Client: The target is the acetone carboxylase gamma subunit from Streptosporangiaceae.

Target sequence: MSPVPKLVCLCGYIHDLSPIPDKGYVIFPDAAPEIILWPTKKQVDTDERTKAIVTKTGLLYECPDCGRLMWQKQGETEFRIYRPE

Starting nanobody, numbered sequentially along the chain: QVQLVESGGGLVQAGGTLKLSCAASGSLSYFTIVAWYRQAPGKQRELVASIFSDGITSYADSVKGRFTISKDNAENTLYLRMNSLKPEDTAVYYCKAEYLFRRYGSEYWGQGTQVTVSS

Modelled complex:
Amino acid sequence: MSPVPKLVCLCGYIHDLSPIPDKGYVIFPDAAPEIILWPTKKQVDTDERTKAIVTKTGLLYECPDCGRLMWQKQGETEFRIYRPE
Amino acid sequence: QVQLVESGGGLVQAGGTLKLSCAASGSLSYFTIVAWYRQAPGKQRELVASIFSDGITSYADSVKGRFTISKDNAENTLYLRMNSLKPEDTAVYYCKAEYLFRRYGSEYWGQGTQVTVSS
Repeated sequence: MSPVPKLVCLCGYIHDLSPIPDKGYVIFPDAAPEIILWPTKKQVDTDERTKAIVTKTGLLYECPDCGRLMWQKQGETEFRIYRPE
Repeated sequence: QVQLVESGGGLVQAGGTLKLSCAASGSLSYFTIVAWYRQAPGKQRELVASIFSDGITSYADSVKGRFTISKDNAENTLYLRMNSLKPEDTAVYYCKAEYLFRRYGSEYWGQGTQVTVSS
């Protein structure tokens, strides 16, 4: 089991990623493949569906202290940080 | 954190039946996928059967029609019913639970239970 990394906002708030579920959001494009949500095939290859979930979804966390968004886009490992205007 | 403990393995004659259980110390309903894997001596660990949180199951070709995966969320237990067992089913069987919306600290394995099928 790999250690759970800390996700630290620029304001110092620390997002807790250890609970399942946590307080983040799973995000994917509206055109995301049906294999994730509504597989149209009765038989779904486990590896294929697992890869689709991992590669085509992203994560979003909203800082409760400052309102910054931290977005890990699908296929990426790093979080991009966006601040409110 | 979830602990997984397998049971139900043992020695059985070819053609026989076994039912494996995997007891979880927490809720299995949160995991995106739960699965059984097996590893025979000198071989790579292979997926045997899986069940996604939406109920969709998948089986390795070598066990289709003989094995059945099921999950009881109220008892936090994953099952594998194995019918028509063959010597080539001999392996250590592992339970796995994974939350696929996290890329770290989100998969859990049991210690394994030995299944031995004699001819």

Consultant: All the structures and binding outcomes we discuss are computed predictions rather than measurements.

Client: What does F52L/L100M do to the nanobody?

Consultant: It is expected to hurt. In the starting binder, Phe52 in CDR2 rests against target Thr46, Arg49 and Ile53, while Leu100 in CDR3 meets Thr50, Ile53 and Val54 on the same helical stretch. The variant has no reliable placement. Shape may matter here, though neither substitution can be blamed alone. The start remains our template, the design we build on.

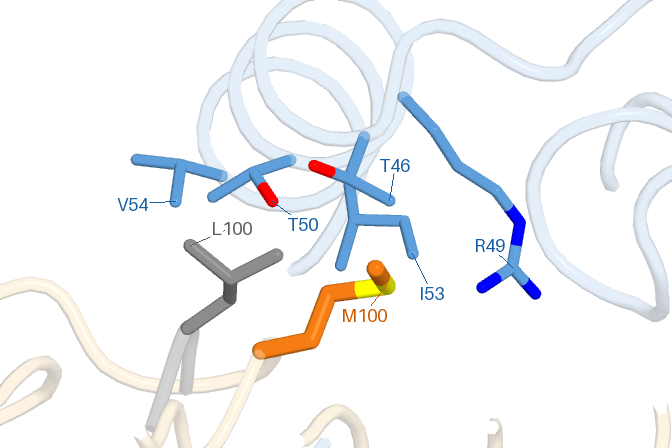
L100M beside target Thr50, Ile53 and Val54, with the old side chain gray, the new one orange and target residues blue. Only one of the repeated predictions is pictured each time, with dashes for its possible hydrogen bonds; the description keeps to bonds found in a majority of the models.

Client: How about I33L/I56V?

Consultant: It is predicted to be tolerated, with no gain, so the template stays. Leu33 in CDR1 sits more fully against target Thr46 than isoleucine does. In CDR2, the shorter Val56 keeps target Val44 but loses Pro39.

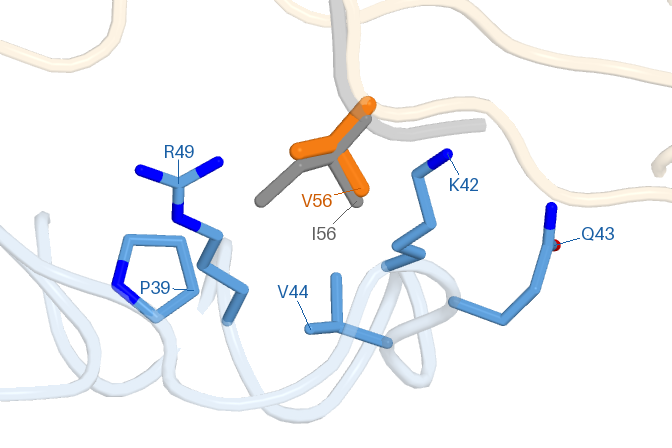
I56V near target Pro39 and Val44.

Client: And Y30S/F52H?

Consultant: Predicted affinity is lower, and the pair is dropped. Serine removes the CDR1 ring lying against target Pro21, and histidine brings a more polar ring to target Thr46, Arg49 and Ile53. Either could cost nonpolar packing, but the variant's pose is too uncertain to tell.

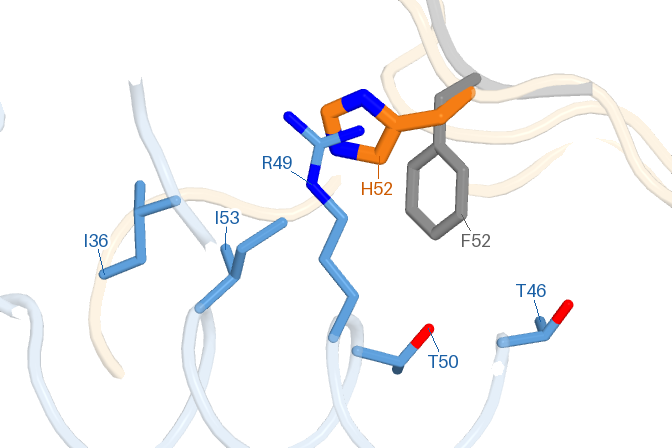
F52H overlaid on the template's pose, near target Thr46, Arg49 and Ile53.

Client: What happens with F31L/Y104G?

Consultant: The modelled interaction is about the same, and we keep the template. Leu31 gives up a faint contact with target Ile20, and Gly104 loses the tyrosine's packing against target Val4, Pro5 and Leu17. The contacts don't explain why removing a whole ring costs so little.

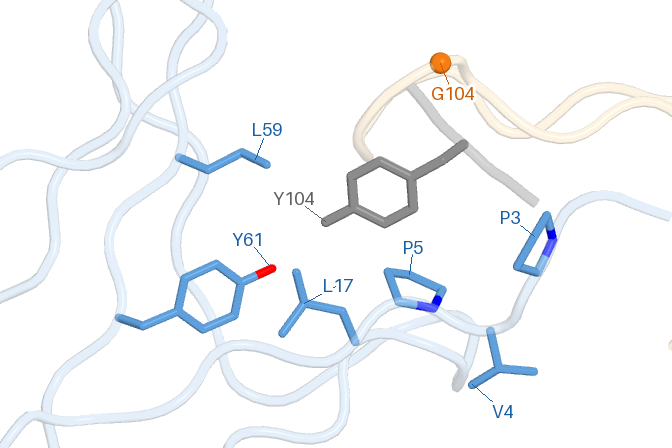
Y104G beside target Val4, Pro5 and Leu17.

Client: What about F31Y/R103D?

Consultant: This is expected to help, and it becomes the template. Tyr31 settles against target Ile20, which phenylalanine only grazes. Binder Arg103 hydrogen-bonds to target Gln72 and the backbone of Val54 and Thr57, whereas Asp103 finds no stable partner. Those bonds are apparently dispensable, but the two substitutions' effects can't be separated.

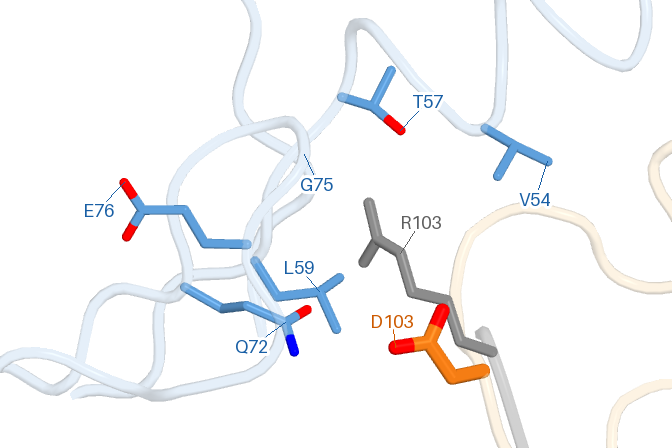
R103D near target Val54, Thr57 and Gln72.

Client: How does Y30R fare?

Consultant: It is predicted to destabilize the complex, so Tyr30 stays. With arginine, no dependable pose emerges. Aromatic rings stack well on proline, and a flexible, charged side chain is probably a poor replacement against target Pro21.

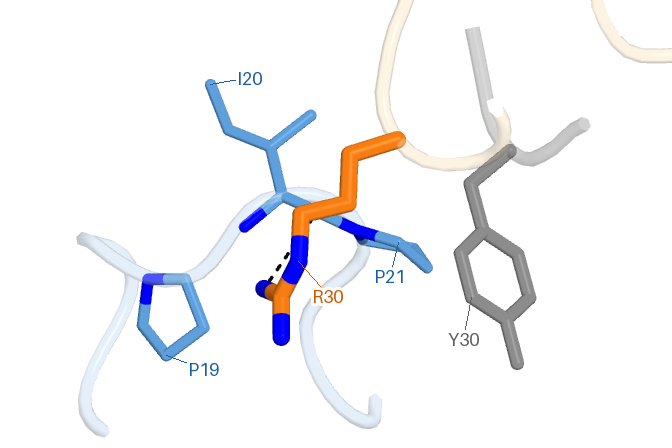
Y30R beside target Pro19, Ile20 and Pro21.

Client: And Y104W?

Consultant: Predicted affinity is higher, making this the template. Binder Tyr104 lies against only target Pro5 in the preceding template. Trp104 spreads over target Ser2, Val4, Pro5, Leu17 and Leu59 and hydrogen-bonds to the Leu17 backbone, so the larger ring seems to fill this mostly nonpolar patch better. Binder Arg102 also gains contacts with target Ser18 and Ile20, although CDR2 loses packing against target Ile53 and Lys42.

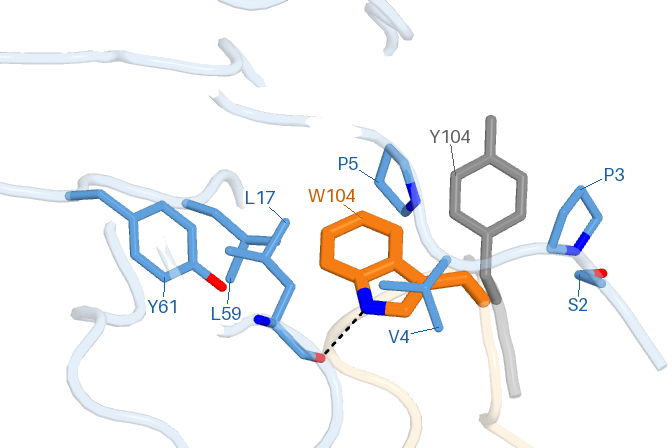
Y104W among target Val4, Pro5, Leu17 and Leu59.

Client: What does I56V/Y59Q do?

Consultant: It leaves predicted affinity about level and isn't adopted. Val56 again holds target Val44 while losing Pro39. Binder residue 59 only brushes target Gln43 as either tyrosine or glutamine, so little changes there.

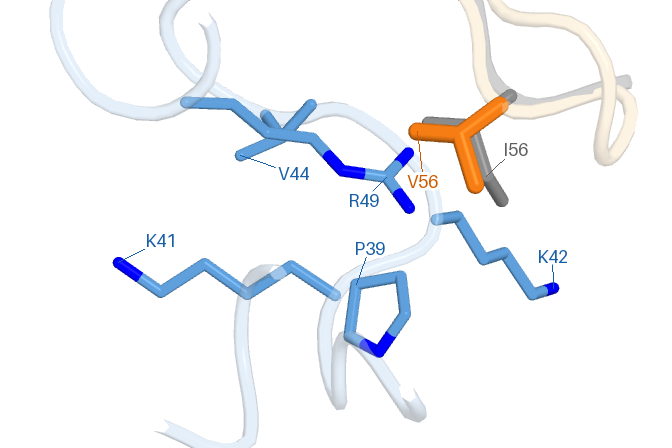
I56V with target Pro39, Lys42 and Val44.

Client: What about S58G/G105N?

Consultant: The modelled interaction gets stronger, and both substitutions carry forward. Gly58 surrenders serine's hydrogen bonds to target Thr46 and the Val44 backbone, while Asn105 bonds to the backbone of target Ser18, where glycine offers no side chain. Binder Thr57 gains a backbone-to-backbone bond with target Lys42, and binder Ser50 and Phe52 gain packing against the helix. Glycine may let CDR2 settle closer, but the benefit could equally come from Asn105.

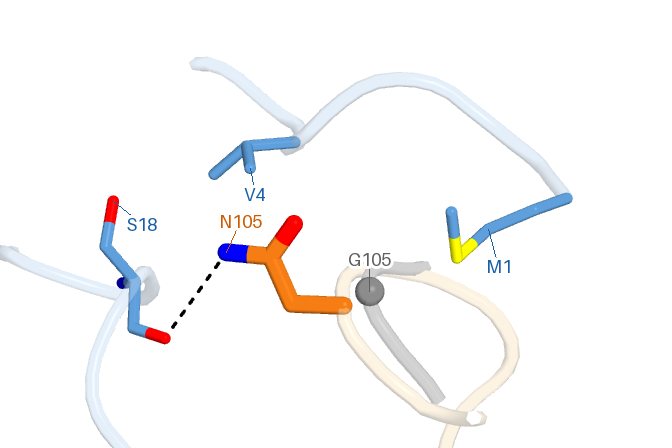
G105N near target Met1, Val4 and Ser18.

Client: And Y59Q/Y99D?

Consultant: That is predicted to be severely damaging, and it is discarded. In the template, binder Tyr59 now leans on target Gln43, and Tyr99 in CDR3 on target Ile20. With both rings replaced by polar groups, the binder can't be placed reliably. This doesn't show that either substitution is harmful alone.

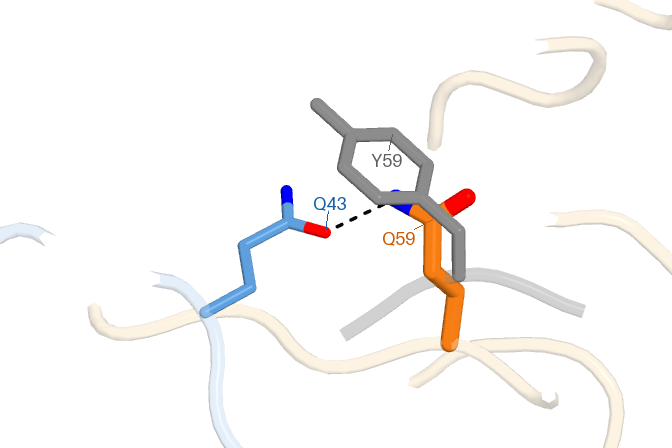
Y59Q beside target Gln43.

Client: What does S50A do?

Consultant: Predicted affinity is far lower, so Ser50 stays. This CDR2 serine both touches and hydrogen-bonds to target Thr46, and the alanine design has no trustworthy pose. Alanine lacks only the hydroxyl, which suggests that this small polar contact anchors the loop.

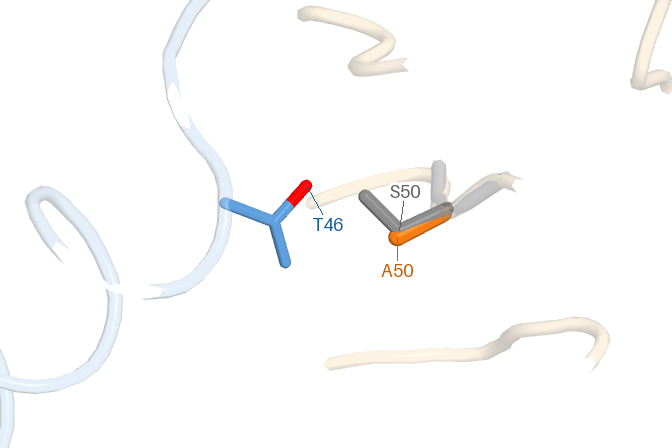
S50A overlaid on the template's pose, beside target Thr46.

Client: How about I56V alone?

Consultant: It is predicted to be tolerated, without improving on the template. Valine keeps target Pro39, Gln43 and Val44 but no longer reaches Lys42 or Arg49. Isoleucine's extra reach seems to add little.

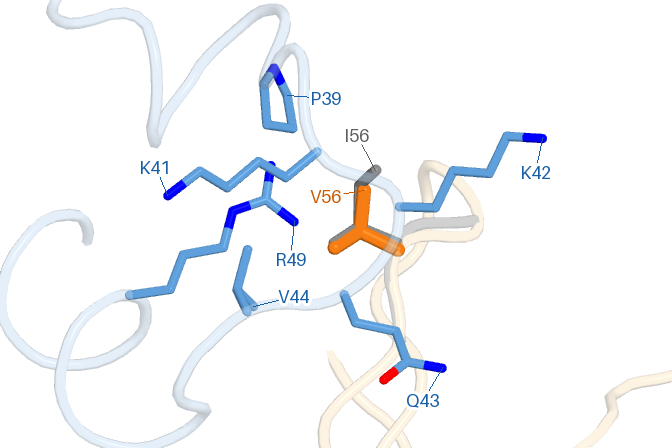
I56V among target Pro39, Lys42, Gln43, Val44 and Arg49.

Client: And Y59Q/Y108F?

Consultant: Modelled binding hardly moves, and the template stands. Gln59 only skims target Gln43 and Thr46, while Phe108 rests more fully on target Ile20 than tyrosine does. Binder Phe52 picks up target Val44, and binder Asp103 loses a hydrogen bond it has formed with target Ser2. Small gains and losses may cancel.

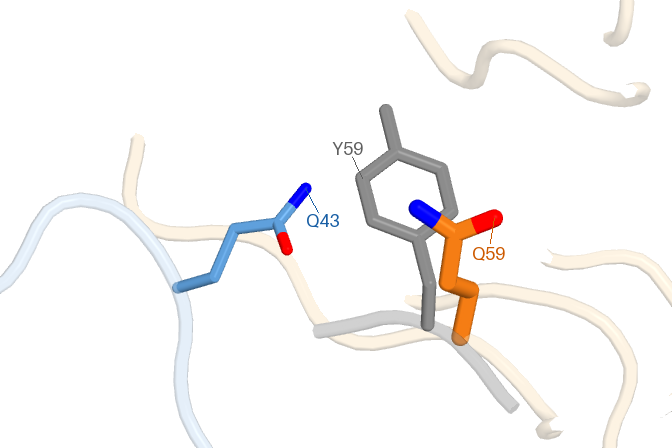
Y59Q next to target Gln43.

Client: What does I56V/Y59Q do on this template?

Consultant: It is expected neither to help nor to hurt, so it isn't kept. Val56 retains only target Gln43 and Val44, and Gln59 loosens the contact with Gln43. This edge of the interface appears to accept lighter packing.

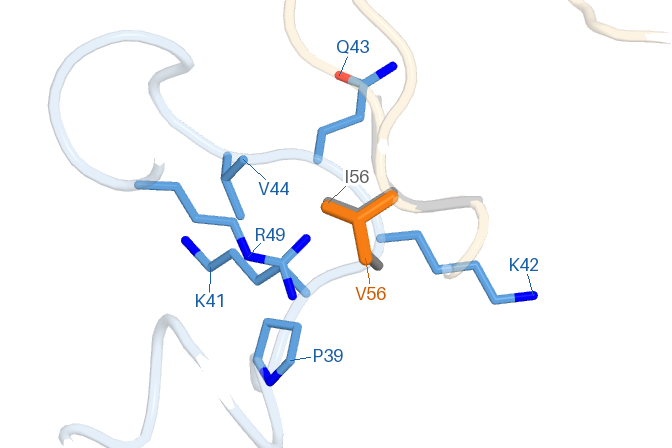
I56V near target Pro39, Gln43 and Val44.

Client: And I56V/D103T?

Consultant: Predicted affinity is similar, leaving the template in place. Val56 sheds target Lys42 and Arg49. Thr103 loses aspartate's side-chain hydrogen bond to target Ser2 but preserves the bond between their backbones, so a negative charge seems unnecessary here.

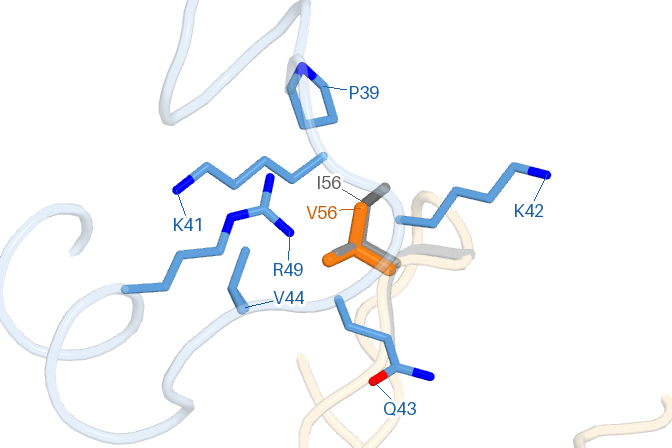
I56V beside target Lys42, Val44 and Arg49.

Client: What happens with W104F/N105G?

Consultant: The modelled interaction gets weaker, and the pair is dropped. Phe104 still covers target Val4, Pro5, Leu17 and Leu59, but lacks the ring NH that bonds to the Leu17 backbone. Gly105 trades the bond to target Ser18 for a backbone bond with Ser2. Binder Arg102 and Asp103 also lose their bonds to target Ser18 and Ser2, respectively. Packing alone may not replace this polar network.

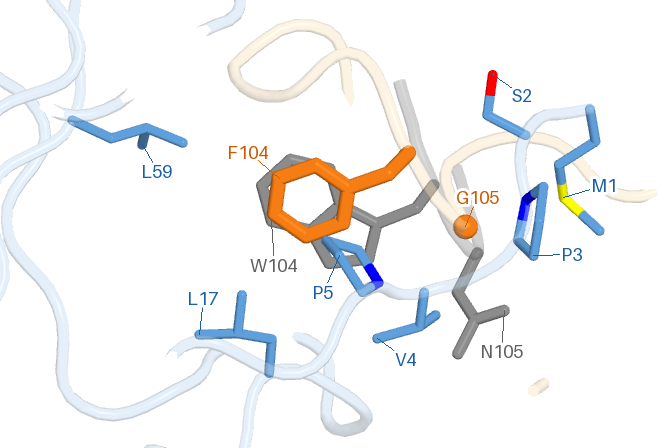
W104F/N105G near target Ser2, Val4, Pro5, Leu17 and Leu59.

Client: How about D54W/Y59F?

Consultant: It is predicted to destabilize the complex greatly, so we keep the template. Binder Asp54 forms a salt bridge with target Arg49, which bulky, neutral tryptophan cannot do. Phe59 preserves the ring that meets target Gln43, making position 54 the likelier cause. That is an inference, since the substitutions come together and yield no convincing pose.

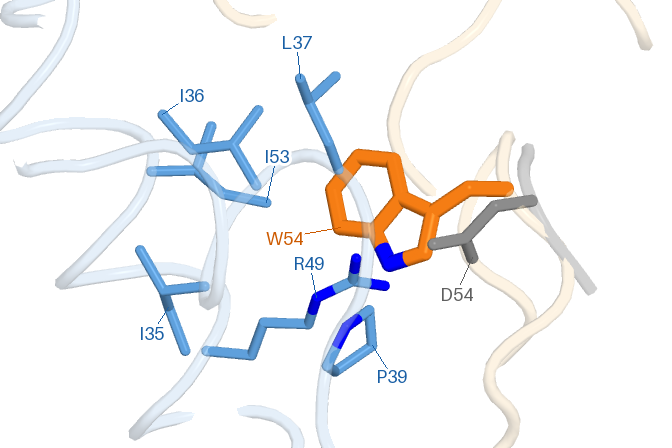
D54W overlaid on the template's pose, near target Pro39, Arg49 and Ile53.

Client: And L100V/E107M?

Consultant: This design is expected to hurt and is set aside. Val100 keeps target Thr50 and Ile53 but falls short of Val54, and Met107 barely reaches target Met1, against which glutamate rests. Either loss of packing could be responsible.

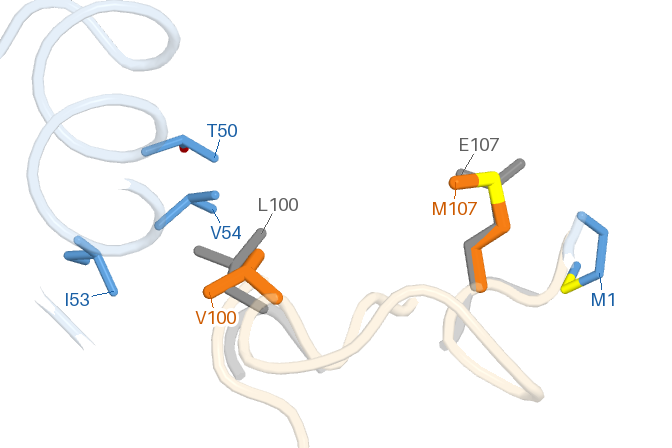
L100V/E107M with target Met1, Thr50, Ile53 and Val54.

Client: What about Y99D/D103T?

Consultant: It is predicted to be advantageous and becomes the template. Asp99 still lies against target Ile20, while Thr103 leaves target Ser2 to touch and hydrogen-bond to Gln72. Binder Phe52 gains target Val44, Ile56 shifts from target Pro39 to Trp38, and Arg102 lets go of target Ser18 and Ile20. Y99D also appears in a severely damaging pair and D103T in a neutral one, so context seems to matter in ways the contacts don't explain.

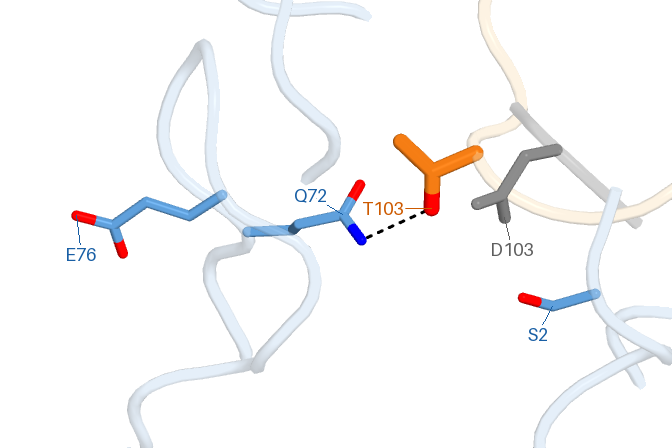
D103T near target Ser2, Gln72 and Glu76.

Client: Which design is best overall?

Consultant: That last one, whose predicted binding is far better than the start's. It carries F31Y/S58G/Y99D/R103T/Y104W/G105N.

Final sequence: QVQLVESGGGLVQAGGTLKLSCAASGSLSYYTIVAWYRQAPGKQRELVASIFSDGITGYADSVKGRFTISKDNAENTLYLRMNSLKPEDTAVYYCKAEDLFRTWNSEYWGQGTQVTVSS

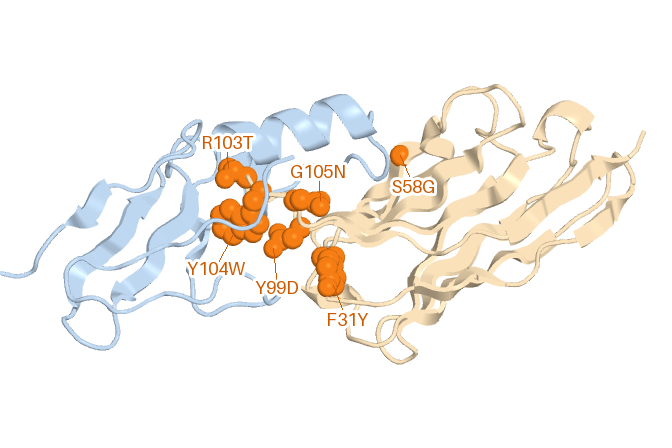
The whole final complex, with the target pale blue, the binder pale orange and side chains that differ from the start as orange spheres.

Client: So what does this target want from a binder?

Consultant: Along the target's helix, the predictions favor a small hydroxyl at binder position 50 for Thr46 and an acid at 54 for Arg49. They also favor substantial nonpolar side chains around target Ile53, supplied by Phe52, Leu100 and the untested Phe101.

At the target's loop from Leu17 to Asp22, they favor aromatic Tyr30 and Tyr31 against Pro21 and Ile20, with binder Arg102, also untested, pairing with Asp22. The target patch of Val4, Pro5, Leu17 and Leu59 prefers a large ring, Trp104, the only gain traced to a single substitution. Tyr31, Gly58, Asp99, Thr103 and Asn105 each arrive in the binder as part of a pair, so their individual worth is uncertain.

Binder positions 56 and 59 are more forgiving, accepting valine and, in most pairings, glutamine. The predictions argue against removing the Ser50 hydroxyl, putting arginine at 30 or combining Gln59 with Asp99. On the evidence of paired substitutions, they also discourage replacing Phe52, Asp54 or Leu100, or giving up Trp104 and Asn105 together.